Minibinder design against an HTH cro/C1-type domain-containing protein

Target sequence: MTMSQTLTAGDPERARVMTMAVMRAAEKLGLSGKDLATILGVSEPTVSRMRKNEFRLEEGSKAFELGALFVRLFRSLDAITGGDSKVAHAWLRNENRALGGRPLDQIKTITGLTHGLAYLDSRRAPL

Starting binder: MSAKKDLRVLYELMVKLGDWDEEDWIFLIELVLEDDYGEEDRERIRRGILKILRSDDPEAAFDEIEEDLDNN

Every structure and binding outcome here was predicted by computation, and none was measured.

The first variant combined D6A and F27I. In binder helix 1, D6 had formed a salt bridge with target R16, while F27 in helix 2 lay against target F74, R75 and D78. The variant was predicted to bind better than the starting design and became the baseline. I27 kept F74 and R75, A6 made no lasting contact, and binder W20 and L31 gained hydrophobic contacts. The smaller isoleucine may have let the helix settle closer, although neither mutation was tested alone.

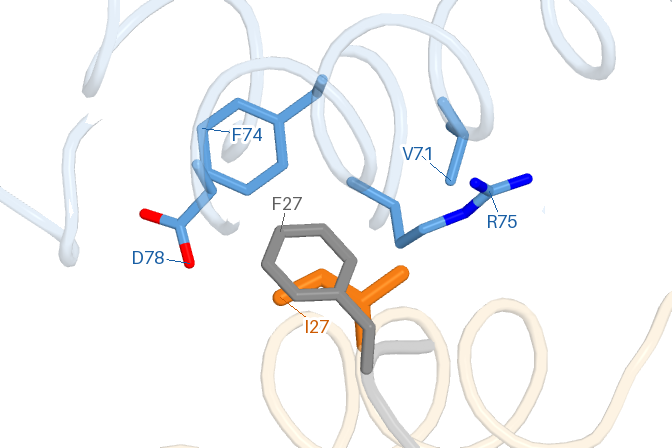
F27I near target V71, F74, R75 and D78, with the old side chain gray, the new one orange and target residues blue. These views use one predicted model apiece and draw its polar contacts as dashes; a bond that most other predictions lack is treated as absent in the text.

V9D and D36W changed a helix 1 valine resting on target E13, R14 and V17, and a helix 2 aspartate paired with target R24. The predicted advantage went to the baseline by a wide margin. No reliable complex emerged. Burying a carboxylate beside target V17 and E13 was a plausible cause, though the tryptophan may have contributed.

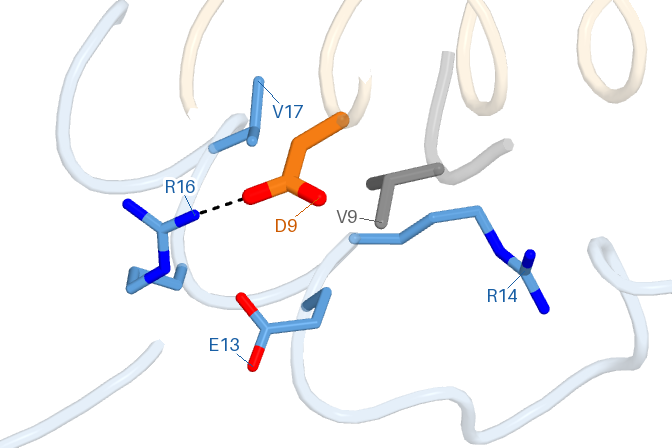
V9D with target E13, R14, R16 and V17.

L13Q, E23P, D24P and L28M came together. Binder L13 had touched target R14 and V17, E23 and D24 had paired with target R124 and R72 respectively, and L28 had grazed target A21. Predicted affinity was severely compromised, and the baseline stayed. The binder could not be placed with confidence. Consecutive prolines probably disturbed helix 2, and glutamine put a polar group at a hydrophobic contact.

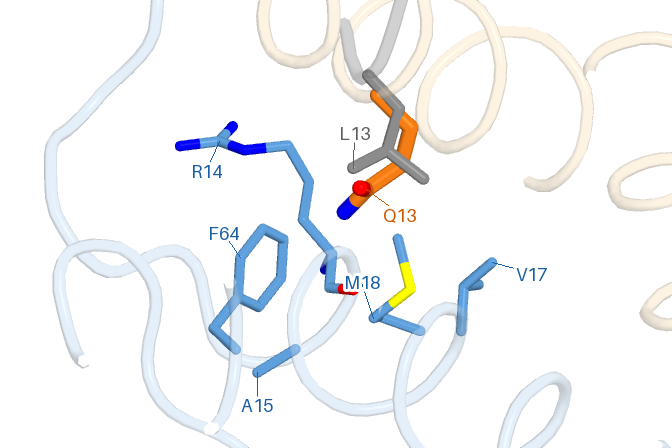
L13Q laid onto the earlier pose, with target R14, V17, M18 and F64.

L33F enlarged a helix 2 residue that only brushed target R24. The binder bearing it outperformed the baseline in prediction and replaced it. F33 was equally peripheral, but binder V32 gained target A21, while binder D36 lost its bridge to R24. The effect may have been indirect, through a small shift of the helix.

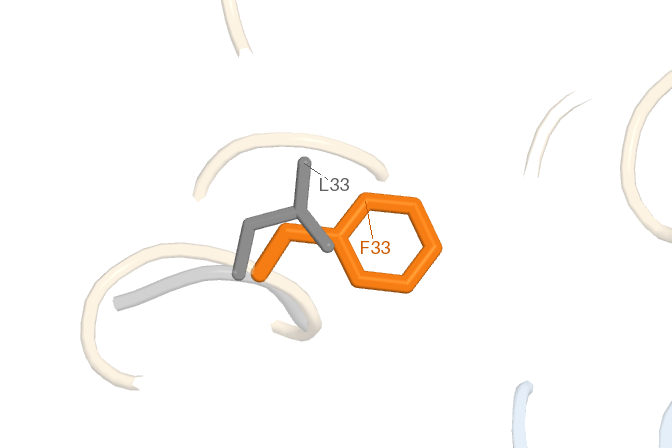
L33F, with no target residue close enough to draw.

V15L and D19A altered a helix 1 contact with target L7 and a loop salt bridge to target R72. The variant was predicted to be indistinguishable from the baseline and was not kept. L15 left L7 and A19 hardly reached R72, so this design apparently could spare both contacts.

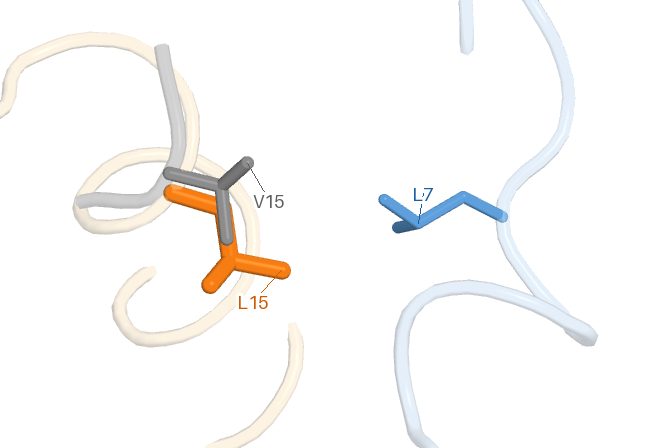
V15L beside target L7.

The next variant carried V9H, D19W, L31F and D35Y. Binder V9 had rested on target E13, R14 and V17, D19 had paired with target R72, and D35 had skimmed target R24. Binder L31 had sat among target A21, R24, A25, K28 and F74. The variant was a far worse predicted binder and was dropped. It had no dependable pose, possibly because four bulky rings crowded the interface.

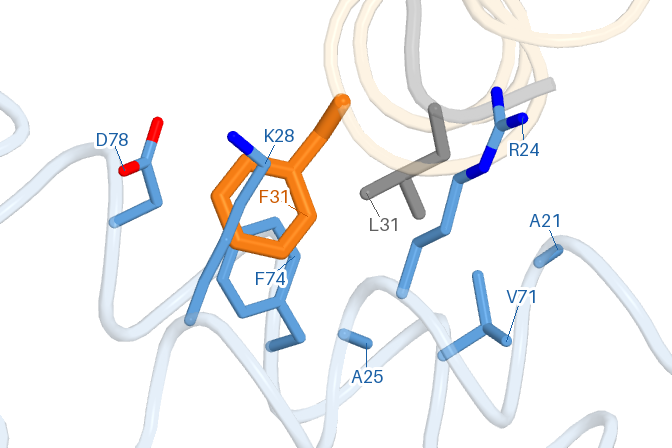
L31F laid onto the earlier pose, with target A21, R24, A25, K28 and F74.

Y11V and L31F paired a helix 1 position lacking steady target contact with that same enclosed leucine. Predicted binding favored the baseline, which stood. F31 kept the leucine's partners and V11 reached target M3, but binder V32 lost its backbone hydrogen bond to target R24. The ring may have displaced helix 2, or removing the tyrosine may have unsettled the binder's fold.

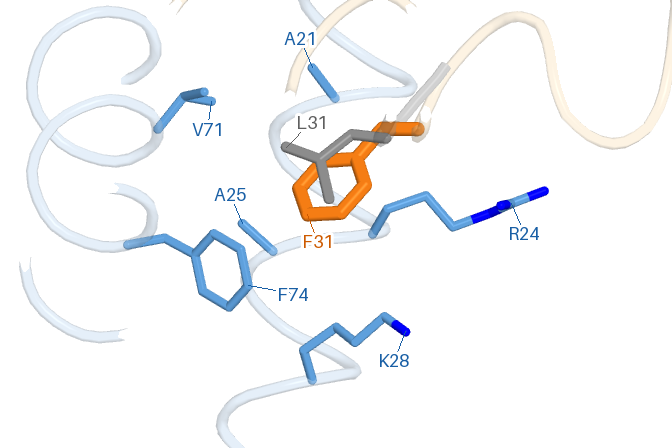
L31F among target A21, R24, A25, K28 and F74.

E12D and D36V came next. Binder E12 had touched target L7 and bridged to target R14, close to the like-charged target D11, while D36 now had no steady partner. Predicted affinity was essentially unaltered, and neither was retained. D12 lost L7 but kept the bridge, and V36 made no lasting contact. Charge seemed to matter more than length at position 12.

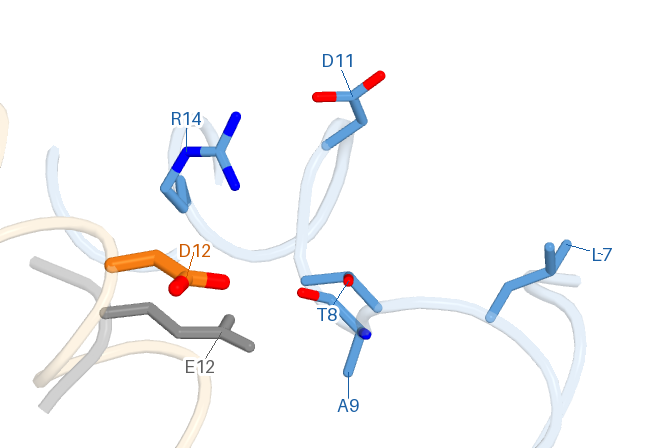
E12D with target L7, D11 and R14.

E22R and E23D lay early in helix 2, where E22 had no steady partner and E23 touched target R75 and paired with target R124. The binder bearing them was predicted to perform like the baseline, which remained. D23 preserved both interactions and R22 found none, consistent with a tolerant edge.

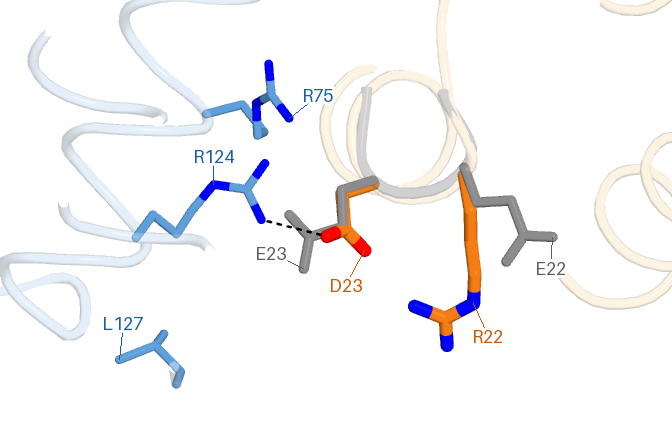
E23D and E22R near target R75, R124 and L127.

L17G removed a helix 1 side chain in light contact with target M18, F64 and A68. Binding was predicted to be much looser, and the mutation was discarded. G17 held no steady contact. The leucine probably mattered more than its light contacts suggested, by covering a hydrophobic patch or supporting a helix that glycine would weaken.

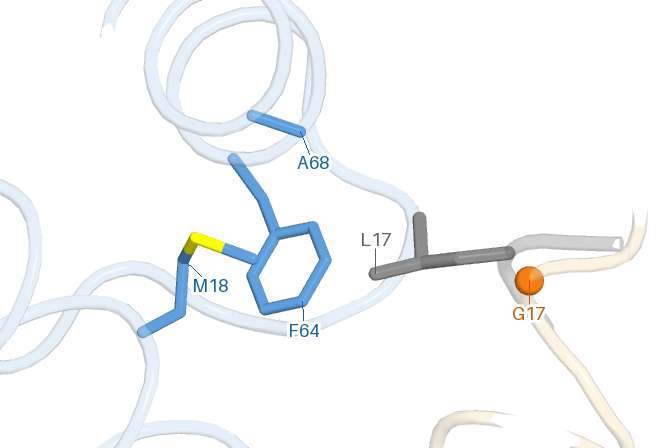
L17G facing target M18, F64 and A68.

K16A, E23Q, E34V and L69I were combined. Binder K16 had grazed target E59, E23 had engaged target R75 and R124, E34 had paired with target K28, and L69 in helix 4 had no steady partner. The variant was a better predicted binder and became the baseline. Two salt bridges disappeared, although Q23 kept R75. A16 settled against target E59 and F64, binder L13 gained F64, and binder L17 closed on target M18 and F64. Trimming the lysine may have let helix 1 approach, but its share was not isolated.

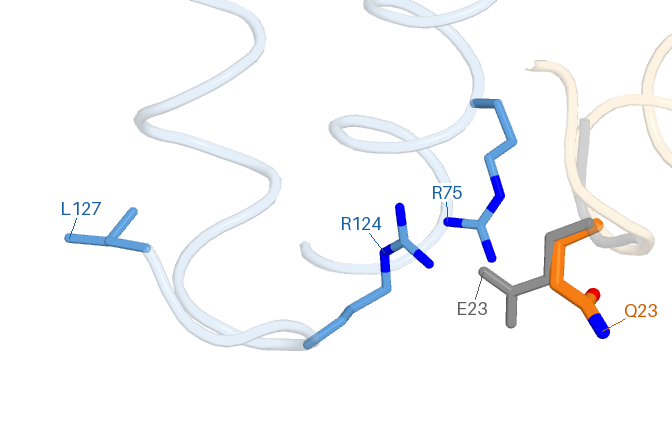
E23Q near target R75, R124 and L127.

L10I, A16G, Q23K and E59R followed. Binder L10 had brushed target V17, A16 had touched target E59 and F64, Q23 had touched target R75, and the binder's own E59 had skimmed target M3 and S4. The baseline held a large predicted advantage and stayed. The variant docked differently, with G16 near target K28 and K23 near the like-charged target R16. A helix-weakening glycine and a lysine facing arginines could each have disfavored the original pose.

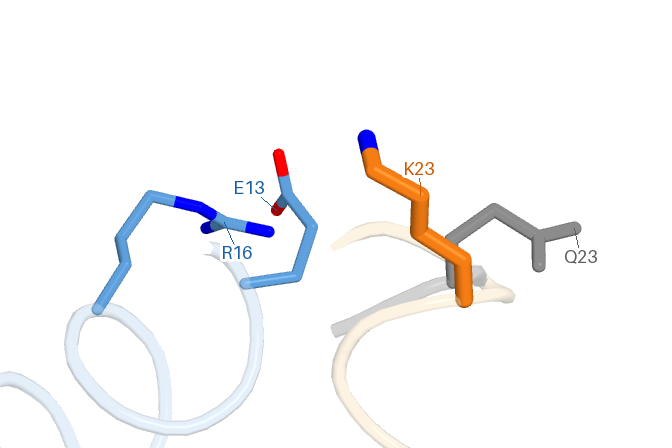
Q23K with the old binder laid onto the new pose, near target E13 and R16.

E12R, V15A, L17P and L31Y changed residues that had engaged, respectively, target L7 and R14, L7, M18 and F64, and the pocket around A25. Predicted affinity fell sharply, and the variant was set aside. No credible pose was found. Charge reversal beside target R14, a helix-breaking proline and a large polar ring in the pocket were all possible causes.

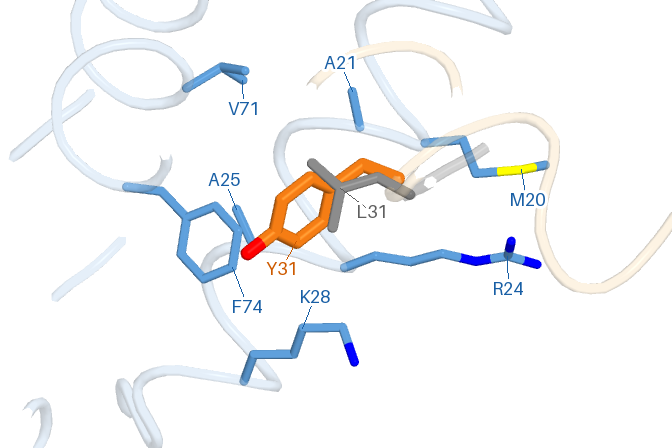
L31Y laid onto the earlier pose, with target A21, R24, A25, K28 and F74.

L17H and E59R replaced binder residues touching target M18 and F64, and grazing target M3 and S4, respectively. The binder bearing them underperformed in prediction and was not kept. H17 hydrogen-bonded to target E59 and retained F64 but lost M18, while R59 had no steady partner. The hydrogen bond may have been poor compensation for hydrophobic contact.

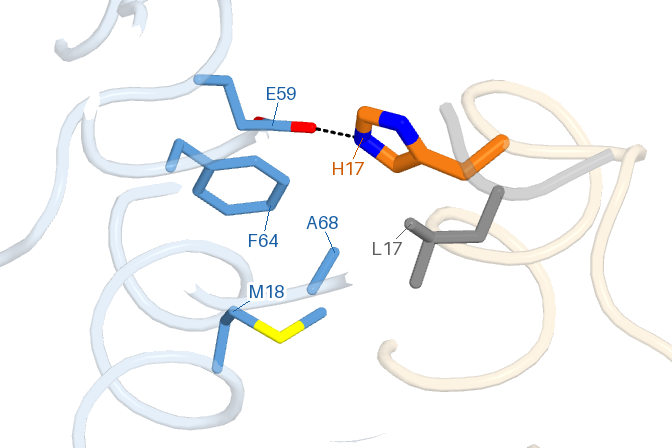
L17H with target M18, E59, F64 and A68.

D19A, this time alone, removed the loop's salt bridge to target R72. Binding was predicted to be looser, so D19 stayed. A19 scarcely reached R72, and binder L13 and A16 lost target F64. Given the earlier tie alongside V15L, the bridge's value seemed to depend on the surrounding sequence.

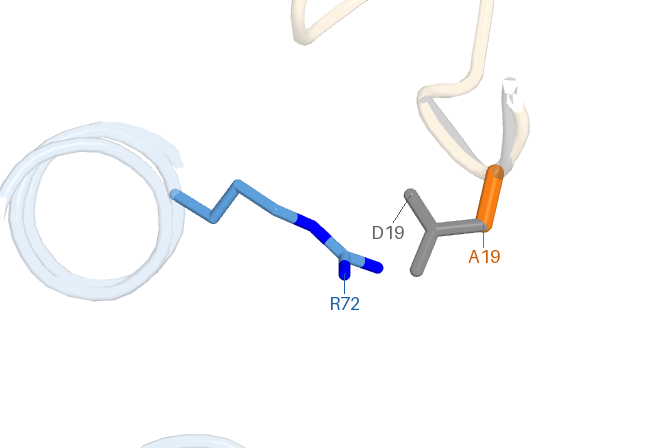
D19A beside target R72.

W25I and D36E changed helix 2 residues without steady target contacts. The variant was a better predicted binder and became the baseline. I25 remained off the interface, while E36 bridged to target R16. Binder K5 and D21 also gained bridges to target D11 and R75, although binder L13 and A16 lost target F64. Glutamate's extra reach may have helped, but so might a change in the fold from W25I.

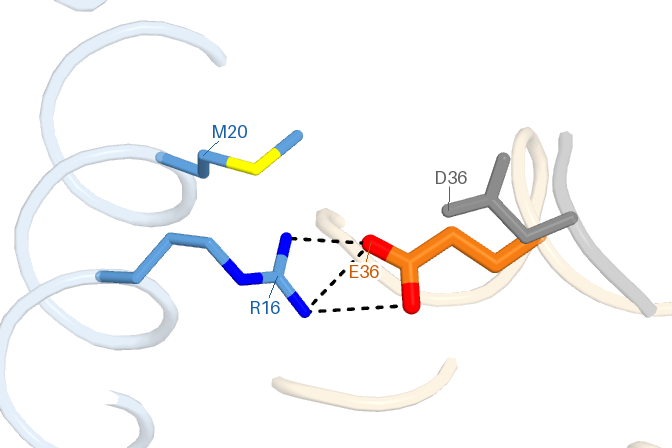
D36E with target R16 and M20.

Y11F and L13T lay in helix 1, where Y11 had no steady partner and L13 rested on target R14 and V17. The prediction strongly favored the baseline, which was retained. F11 gained no contact, and T13 lost V17 and only brushed R14. The short, polar threonine was the likelier cause, although it was not tested alone.

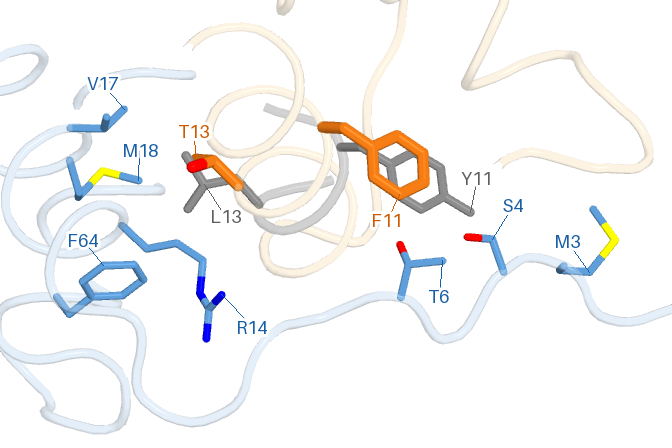
L13T and Y11F near target M3, R14, V17 and M18.

L17V and D21F altered a contact with target M18 and a loop salt bridge to target R75. Predicted affinity was about the same, and neither was adopted. V17 of the binder met target F64 and A68, binder L13 gained target M18 and F64, and F21 made only glancing contacts. A smaller hydrophobic residue thus seemed acceptable at position 17.

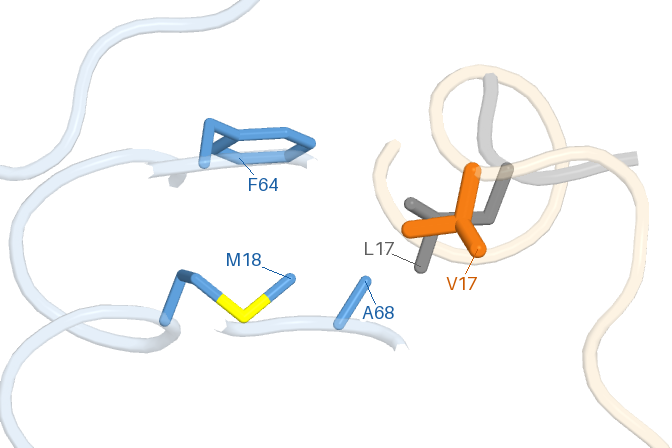
L17V facing target M18, F64 and A68.

V15L and G38S changed the valine touching target L7 and a loop glycine without steady contact. The binder bearing them was predicted to match the baseline, which stayed. L15 kept L7 and S38 found no partner, leaving the interface much as before.

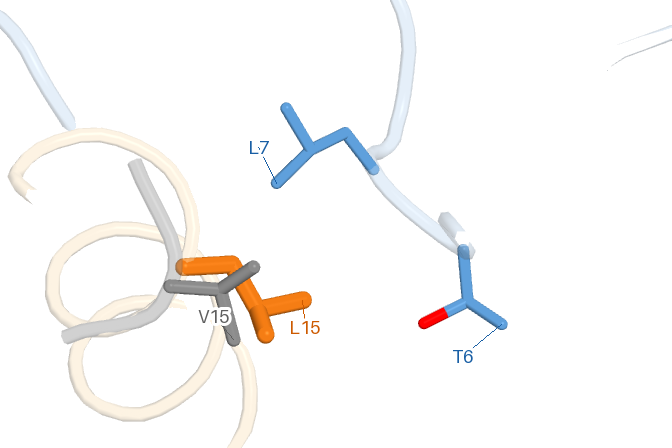
V15L with target T6 and L7.

The best design carried D6A, K16A, E23Q, W25I, F27I, L33F, E34V, D36E and L69I, and was predicted, with a confident interface, to bind far better than the start.

Final binder: MSAKKALRVLYELMVALGDWDEQDIIILIELVFVDEYGEEDRERIRRGILKILRSDDPEAAFDEIEEDIDNN

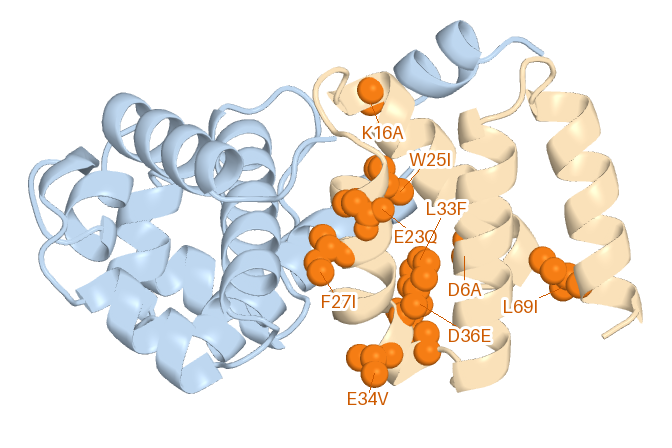
The final complex, with the target pale blue, the binder pale orange and side chains that differ from the start as orange spheres.

Overall, the predictions favored a hydrophobic face bordered by acids. Binder V9, L13 and V32 covered target V17, and position 17 suited leucine or valine near target M18 and F64. Binder W20, never varied, lay against target M18, A68, V71 and R72, while I27 and L31 met target F74. Acids at binder positions 12, 19, 21, 24, 35 and 36 paired with target arginines, though the bridge at 21 appeared expendable, as did earlier ones at 6, 23 and 34. The predictions disfavored variants with polar residues at 9, 13 or 17, aromatic rings at 31, positive charge at 12 or 23, or glycine or proline in the binding helices, although most of these were tested only in combination.